User: The target is a bacterial IS4 family transposase, possibly one domain of it: MSSPPPTSHSALARFLLTVALIGSRQLQRQCQRIQRDIDALSDEALLAWVQRSPTWSLRRWLTVAELIKRGHRWRDIHPRQ

The starting antibody Fv, numbered sequentially along each chain, is: VH: QVQLQESGPGLVKPSETLSLTCTVSGFLYINAEIHWVRQAPGKGLEWLGVISYGGSPNYNTPFTSRLTISVDTSKNQFSLKLSSVTAADTAVYYCAREVHLALEHWGQGTLVTVSS VL: EIVLTQSPDFQSVTPKEKVTITCRASQSVKIILHWYQQKPDQSPKLLIKHASELQSGIPSRFSGSGSGTDFTLTINSLEAEDAATYYCQQSYVYPDTFGQGTKLEIK

Folding the sequences together gives this model.
């Protein structure tokens, strides 16, 4: 078996399956914990945190969502490079 | 409560590979980001790299060719391997856990001496 | 890479006086700048994160300020136990970097 296309489909599939199989209570606890951390951080810290978070992580998605709620635009959340 | 402890051989011969383990106890290690920092005797702190949960490590530029950081989640252990060592790699090596972008929890450090 | 330059490198200070240590970044790190204290033969200890947030258990005589490129650690009334080396660190962008350190001694 060759190396799969790097993760785009298999990582997404594992992410979705993980959400479904861990159960909503486990997911809710993780989301609540991550959200408490996010609520405690400044906009600048959240922007740095997005850059350091893996693309397909729950932490990154919740951090981006919070920045949008705080009024940032998608383009302003990601660094120019 | 998070606790970290570095372990490994204290003496390594030049040109060989330095191998260290950081054992982490406490909850939420699946969300842990573990950093490696070293300090040569009498010198300042030098950041080596980090490994995030489920992600690739990120290395300081001078070490990209020699340094490997990895994790064994079944043993709650993080590993550092530094190849082709010289006397300049003699230092105290720390592992540290990041919380909110800062290094809140540090191990006690382990001295590694590179000598013939 | 973002270089952090601390001032002074060394300072000998009378107890109960105010001490100011500065950290200057070569590029903006916003507020993602942290301060650590290291006593001899010990691991570094986080004092302040995000430029100004004092960590739990750290005496209130320690404070931090600054944003962008210029940051300051202040000890308002120096105690003998504050003799140590102090480092700033940025984690805004990889690679993370440390300042060269500031050693404080008591006169």
């Amino acid at each position: 078996m060759s190396s799969p296309p790097p993760t785009s489909h298999s990582a997404l599939a594992r992410f979705l399956l993980t959400v479904a199989l861990i159960g909503s209570r486990q997911l809710q606890r993780q989301c609540q914990r991550i959200q408490r951390d996010i609520d405690a951080l400044s906009d600048e810290a959240l922007l740095a945190w997005v850059q350091r978070s893996p693309t397909w992580s729950l932490r990154r998605w919740l951090t981006v969502a919070e920045l949008i709620k705080r009024g940032h635009r998608w383009r302003d959340i990601h660094p120019r490079q | 409560q998070v606790q970290l402890q570095e372990s490994g051989p204290g003496l390594v011969k030049p040109s060989e590979t330095l191998s260290l383990t950081c054992t982490v106890s406490g909850f939420l290690y699946i969300n842990a980001e573990i950093h490696w920092v070293r300090q040569a005797p009498g010198k300042g702190l030098e950041w080596l790299g980090v490994i995030s949960y489920g992600g690739s490590p990120n290395y300081n530029t001078p070490f990209t060719s020699r340094l490997t950081i990895s994790v064994d989640t079944s043993k709650n252990q993080f590993s550092l391997k530094l190849s082709s060592v010289t006397a300049a790699d003699t230092a105290v090596y720390y592992c540290a856990r990041e919380v909110h972008l800062a290094l809140e929890h540090w191990g006690q450090g382990t001295l590694v001496t590179v000598s013939s | 890479e973002i270089v952090l330059t601390q001032s002074p490198d060394f300072q000998s200070v009378t107890p109960k006086e105010k001490v100011t240590i500065t950290c200057r970044a070569s590029q903006s790190v916003k507020i993602i700048l942290h301060w650590y204290q290291q006593k001899p033969d010990q691991s570094p200890k986080l004092l302040i994160k995000h430029a100004s947030e004092l960590q739990s258990g750290i005496p209130s005589r320690f404070s931090g300020s600054g944003s962008g490129t210029d940051f300051t650690l202040t000890i308002n009334s120096l105690e003998a136990e504050d003799a140590a080396t102090y480092y700033c660190q940025q984690s805004y962008v990889y690679p993370d970097t440390f300042g060269q350190g500031t050693k404080l001694e008591i006169k």

All structures and binding outcomes here are computed predictions, not measurements.

How does VH L28I/E98D with VL K30F rate as a change to binding?

Advisor: Harmful, the predictions say, so the starting Fv remains the working design. In it, VH Leu28 rests against target Arg33, VH Glu98 forms a salt bridge with target Arg52, and VL Lys30 lies against target Glu44. The variant cannot be placed reliably. A shorter Asp may struggle to reach the arginine, and Phe removes a positive charge beside an acid.

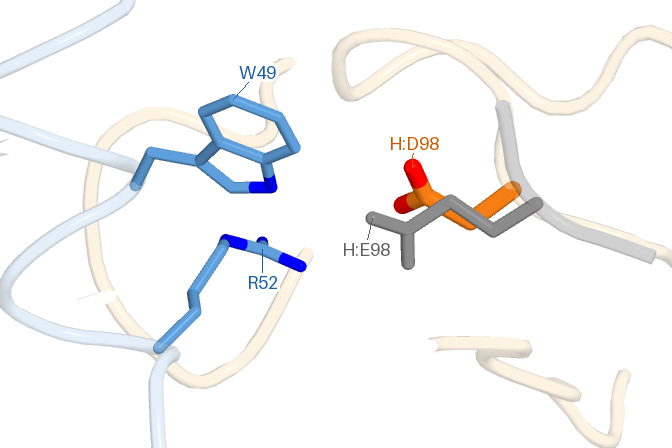
VH E98D near target Trp49 and Arg52, with the old side chain gray, the new one orange and target residues blue. In every panel, a dashed line is a polar contact in that particular model; the text goes by what most predictions agree on, which may be fewer bonds.

User: Can VH L28P with VL I31F/S91D out-bind the working design?

Advisor: No, it is predicted to fall short and is dropped. VL Ser91 normally makes a backbone hydrogen bond to target Arg52, while VL Ile31 grazes target Ser42 and Glu44. No dependable binding mode emerges. Proline might distort CDR-H1 beside target Arg33, but the three effects cannot be separated.

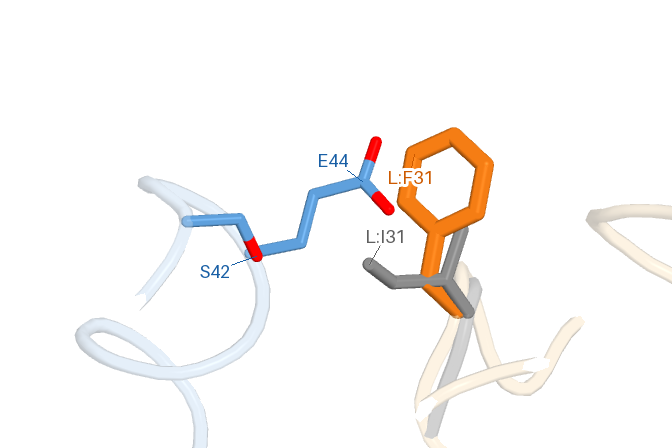
VL I31F near target Ser42 and Glu44, overlaid on the earlier pose.

User: Does VH N31I with VL K30F compromise binding?

Advisor: Yes, predicted binding suffers, and neither mutation is kept. VH Asn31 only brushes target Gln30, and the new contacts are uncertain. VL K30F has now appeared in two losing steps, which suggests, without isolating it, that Phe is a poor neighbor for target Glu44.

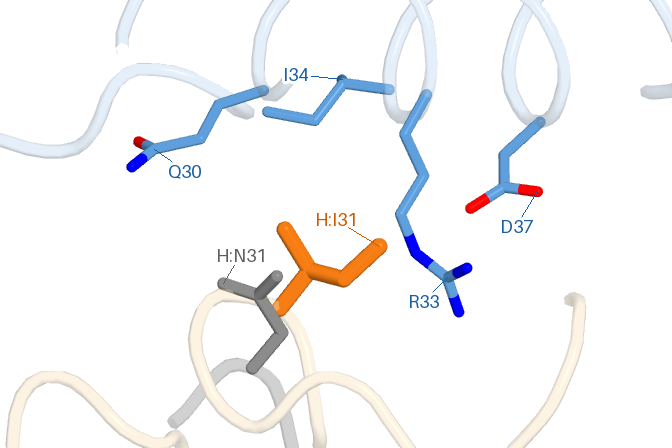
VH N31I near target Gln30, Arg33, Ile34 and Asp37.

User: How would you rate VH L28I with VL V93G?

Advisor: Most likely neutral in the model, so the working design stands. VH Ile28 loses steady contact with target Arg33, and VL Tyr92 comes off target Ala48. VL Val93 skims target Gln51 and Arg52, while Gly skims only the arginine. The lost contacts appear to matter little in this pose.

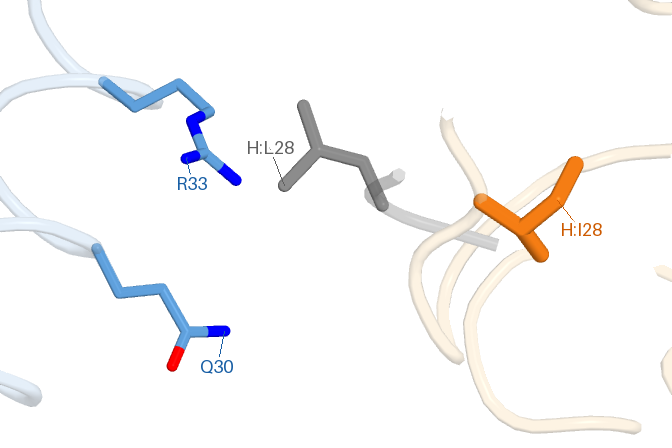
VH L28I near target Gln30 and Arg33.

User: Can VH H35Y/H100N with VL I32W beat the working design?

Advisor: No, it is expected to bind less well and is set aside. VH His100 hydrogen-bonds to target Asp37 and nestles against target Leu41 and Trp49. VL Ile32 meets target Ala45, and VH His35 just reaches target Arg52. The variant has no trustworthy pose. Asn may fill the histidine's site poorly, or Trp may crowd the target helix.

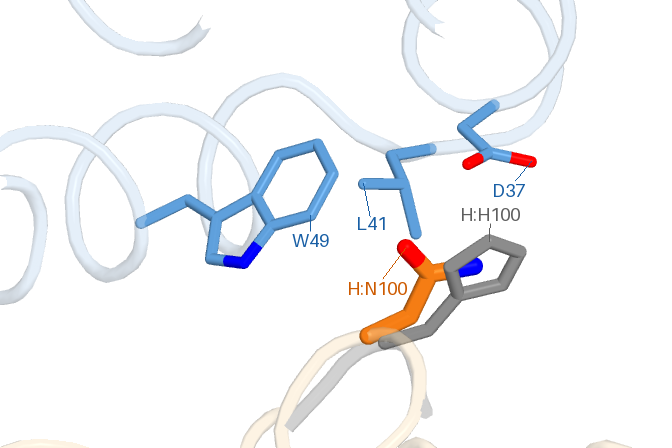
VH H100N near target Asp37, Leu41 and Trp49, overlaid on the earlier pose.

User: Does VH L28F/E33Q with VL Y94G weaken binding?

Advisor: Yes, by the prediction, so nothing carries forward. The step alters three contacts: VH Leu28 against target Arg33, the salt bridge from VH Glu33 to target Arg59, and VL Tyr94 against target Arg52. What replaces them is unclear. Gly has no side chain to lay against an arginine, which is one plausible cause.

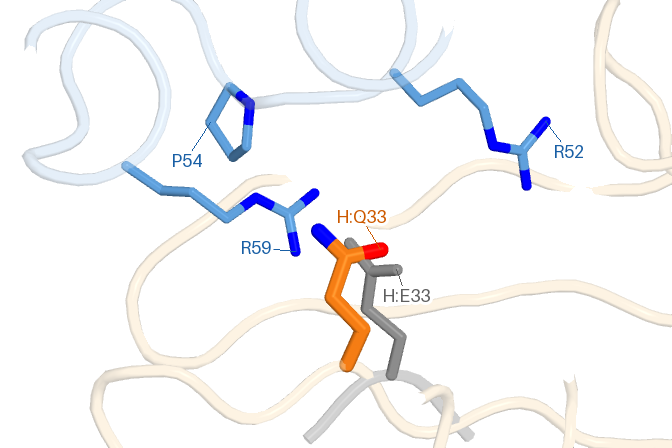
VH E33Q near target Arg52, Pro54 and Arg59.

User: Rate VL Y92D/Y94S/D96E as a change to binding.

Advisor: Probably harmful, as computed, and it is discarded. In CDR-L3, VL Tyr92 covers target Ala48, while VL Tyr94 lies along target Arg52 and VL Asp96 pairs with its charge. The variant's position is unresolved. Glu retains the negative charge, but trading two rings for small polar groups probably sacrifices packing.

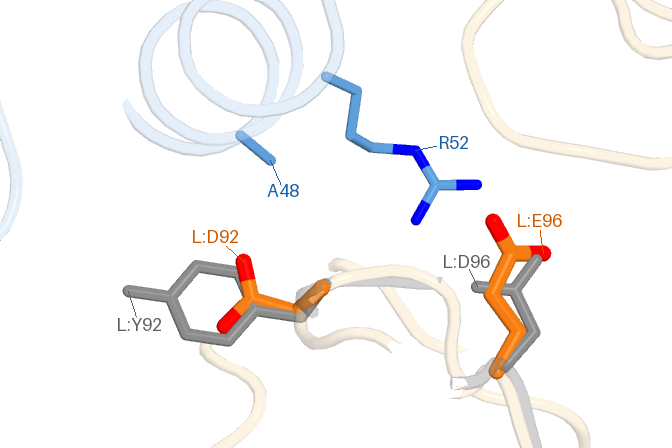
VL Y92D/D96E near target Ala48 and Arg52, overlaid on the earlier pose.

User: Can VH E33R with VL Y94R bind more tightly than the working design?

Advisor: No, modelled binding is weaker, and both are rejected. VH Glu33 pairs with target Arg59 and VL Tyr94 leans on target Arg52, so each mutation puts a positive charge where an arginine binds. Repulsion is a reasonable inference, though there is no reliable structure to show it.

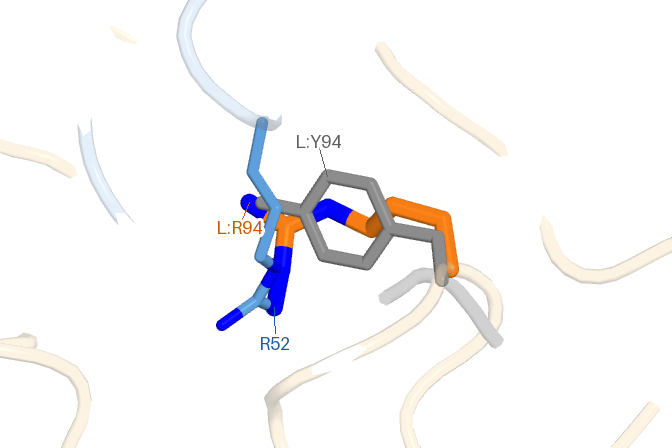
VL Y94R near target Arg52.

User: Does VL I31L/Y92F/Y94W cost any binding?

Advisor: No, it is predicted to match the working design, which stays in place. VL Phe92 keeps the contact with target Ala48, and VL Trp94 keeps the one with target Arg52. VL Leu31 remains marginal, near target Glu44. Neither tyrosine hydroxyl seems essential here.

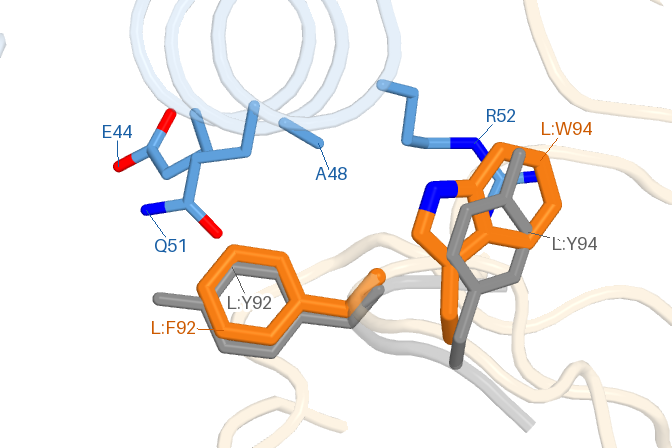
VL Y92F/Y94W near target Glu44, Ala48, Gln51 and Arg52.

User: What is the verdict on VH L28K/E33A with VL Y94N?

Advisor: Likely harmful, according to the model, so it is not adopted. Ala cannot keep the salt bridge to target Arg59, Asn offers target Arg52 less surface than Tyr, and Lys brings positive charge toward target Arg33. Any of these could contribute, and the variant finds no convincing pose.

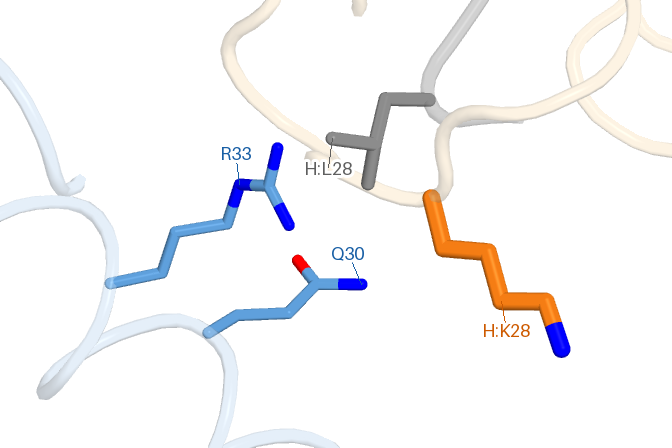
VH L28K near target Gln30 and Arg33.

User: Can VH N31D/H100R with VL S91T out-bind the working design?

Advisor: Yes, it is predicted to, and it becomes the working design. VH Arg100 turns the histidine's hydrogen bond with target Asp37 into a salt bridge, still touching target Leu41 but no longer Trp49. VH Asp31 exchanges a faint contact with target Gln30 for a salt bridge to target Arg33, despite sitting near the like charge of target Asp37. VL Thr91 preserves the backbone hydrogen bond to target Arg52. The new charge pairs are a plausible explanation, though neither is tested alone.

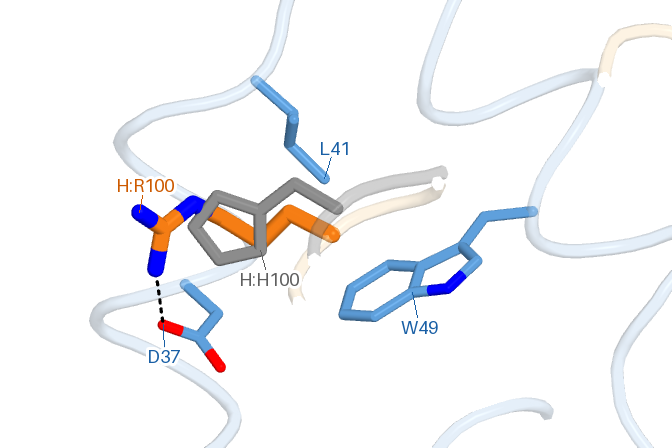
VH H100R near target Asp37, Leu41 and Trp49.

User: Does VH D31R with VL Y94Q compromise binding?

Advisor: Yes, computed binding declines, and the pair is dropped. The new contacts cannot be read with confidence. Arg reverses the charge that pairs with target Arg33, and Gln removes the ring lying on target Arg52, so both are suspects.

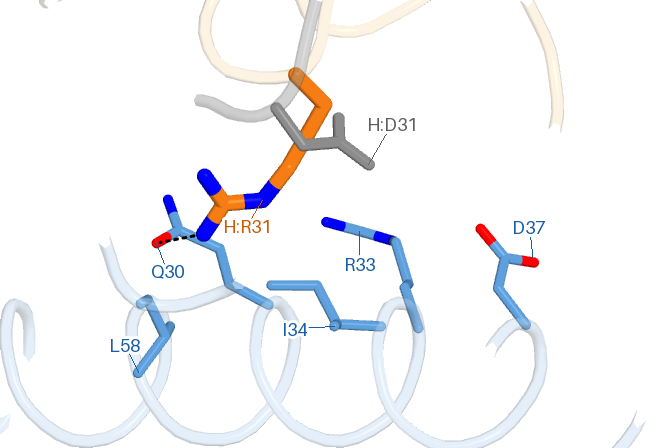
VH D31R near target Gln30, Arg33, Ile34, Asp37 and Leu58.

User: How does VH S52D with VL I31L/T91S rate?

Advisor: Most likely harmful, on the prediction, so the working design holds. VH Ser52 lightly touches target Pro54, VL Ile31 is peripheral, and VL Thr91 makes a backbone hydrogen bond to target Arg52 that Ser also makes in the starting Fv. With no settled pose for the variant, the contacts do not explain the loss.

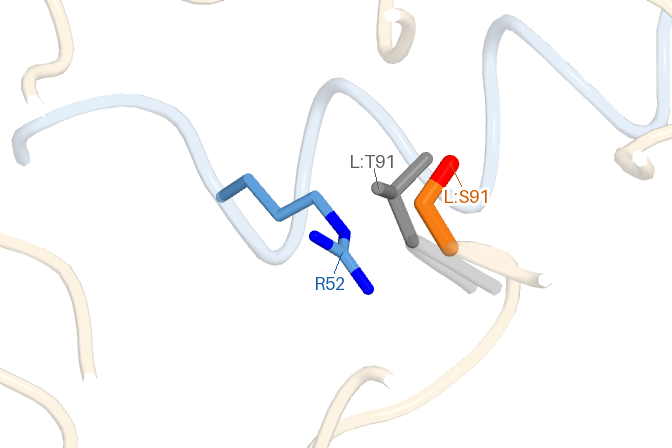
VL T91S near target Arg52.

User: Can VL V93G/Y94L outdo the working design?

Advisor: No, the model has them about tied, and the mutations are not kept. VL Leu94 lies against target Arg52 as Tyr does, and VL Gly93, like Val, hardly meets it. VH Ser52's neighbor in CDR-H2, Ser56, gains contact with target Pro54. A sizeable hydrophobic side chain seems sufficient at VL 94, even without a ring.

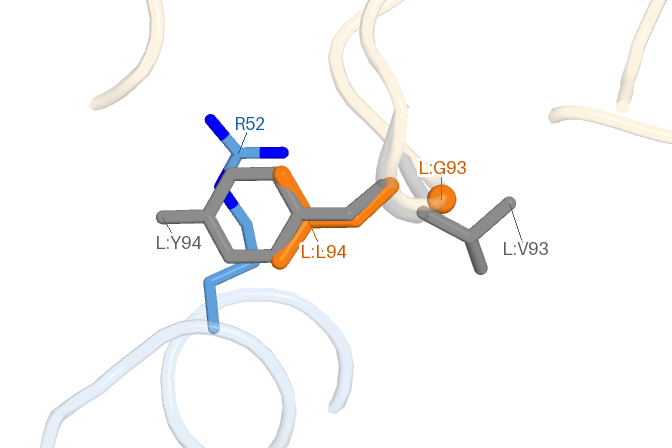
VL V93G/Y94L near target Arg52, with the old binder overlaid on the new pose.

User: Does VH E33Q/H35Y weaken binding?

Advisor: No, it is a predicted improvement and joins the working design. VH Gln33 gives up the salt bridge to target Arg59 and hydrogen-bonds to the backbone of target Arg52. VH Tyr35 also hydrogen-bonds to that residue, which the shorter His scarcely reaches.

Elsewhere, VH Glu98 and Leu101 lose their contacts with target Arg52, while VH Leu28 settles on target Leu21 and VH Ile30 on target Phe15 and Leu27. The gain may reflect this hydrophobic packing as well as the hydrogen bonds. Each mutation appears in an earlier losing step, so the accompanying mutations or the changed background evidently matter.

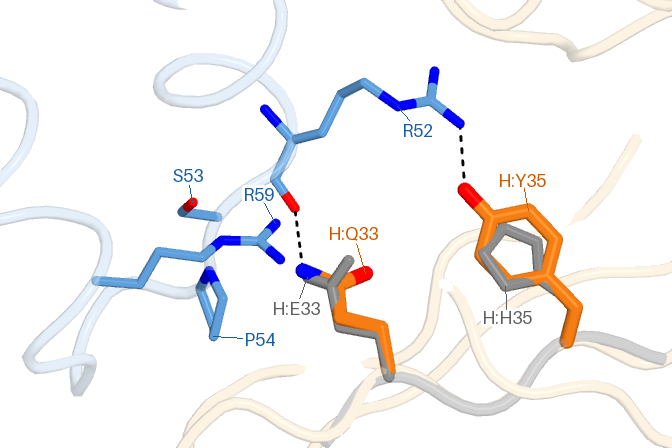
VH E33Q/H35Y near target Arg52, Ser53, Pro54 and Arg59, with the old binder overlaid on the new pose.

User: Rate VH L28Q/D31M/G55I as a change to binding.

Advisor: Severely harmful, as modelled, and it is discarded. VH Leu28 now sits on target Leu21 and Ile22. VH Asp31 pairs with target Arg33 and contacts target Ile34 and Arg59, and VH Gly55 makes a backbone hydrogen bond to target Arg14. The variant has no credible placement. Gln puts a polar group on a hydrophobic patch, Met removes a charge pair, and Ile may strain CDR-H2, so the penalties could add up.

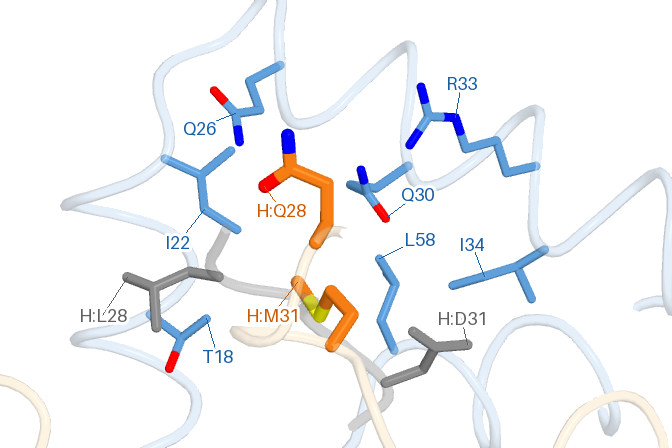
VH L28Q/D31M near target Thr18, Ile22, Gln30, Arg33 and Ile34.

User: Can VH L101F with VL K30G/I31T out-bind the working design?

Advisor: Yes, in the predictions it can, and all three carry forward. VH Phe101 keeps the leucine's contacts with target Ala45, Ala48 and Trp49 and also reaches target Arg52. VL Gly30 largely releases target Glu44, which VL Tyr92 now contacts, and VL Thr31 loses a slight touch on target Ser42.

VH Phe27 leaves target Gln26, and VH Glu98 and Arg100 lose their contacts with target Trp49. The larger ring may better fill the space over the two alanines, but it cannot take sole credit.

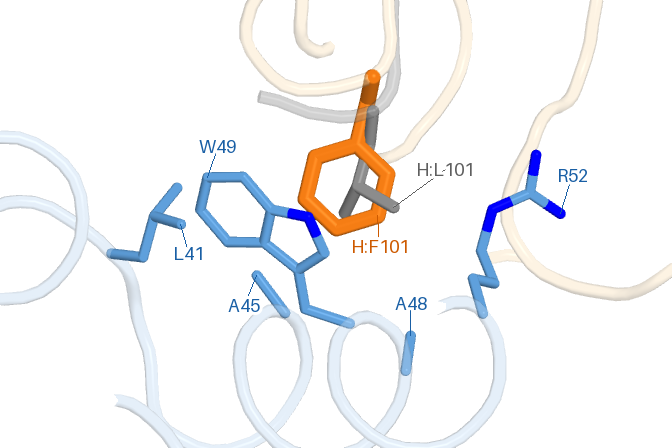
VH L101F near target Leu41, Ala45, Ala48, Trp49 and Arg52.

User: Which design is best overall, and what does this target want?

Advisor: The best carries VH N31D/E33Q/H35Y/H100R/L101F and VL K30G/I31T/S91T: VH: QVQLQESGPGLVKPSETLSLTCTVSGFLYIDAQIYWVRQAPGKGLEWLGVISYGGSPNYNTPFTSRLTISVDTSKNQFSLKLSSVTAADTAVYYCAREVRFALEHWGQGTLVTVSS VL: EIVLTQSPDFQSVTPKEKVTITCRASQSVGTILHWYQQKPDQSPKLLIKHASELQSGIPSRFSGSGSGTDFTLTINSLEAEDAATYYCQQTYVYPDTFGQGTKLEIK

It is predicted to bind far better than the start, with moderate confidence in its interface.

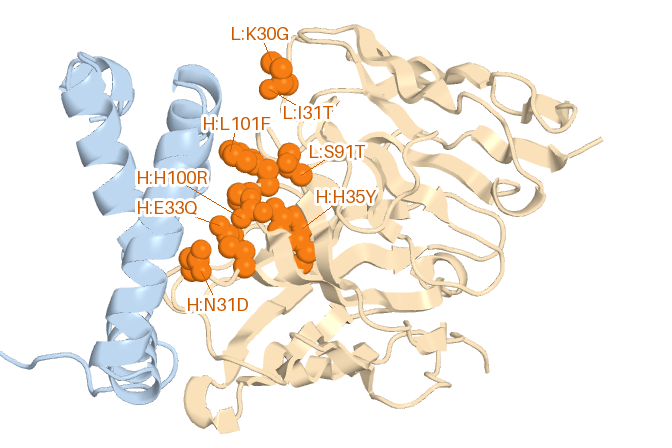
The final complex, with the target pale blue, the binder pale orange and side chains that differ from the start as orange spheres.

The predictions favor surrounding target Arg52 with an acid at VL 96, hydrogen bonds from VH Gln33, VH Tyr35 and VL Thr91, and packing from VH Phe101 and VL 94. Tyr, Trp and Leu all appear workable at VL 94, whereas every variant with Gly, Ser, Asn, Gln or Arg there fares worse.

They also favor complementary charges: VH Asp31 for target Arg33, VH Arg100 for target Asp37, and VH Glu98 for target Arg59. Hydrophobic side chains at VH 28 and 30 cover the target patch of Phe15, Leu21, Ile22 and Leu27, while VH Tyr53, Gly54 and Gly55 add backbone hydrogen bonds with target Arg14 and Trp56.

Because the mutations come in groups, single-position preferences remain inferences. On that basis, the predictions argue against positive charges at VH 31, VH 33 or VL 94, polar replacements at VH 28, Phe at VL 30, and stripping the large side chains from CDR-L3.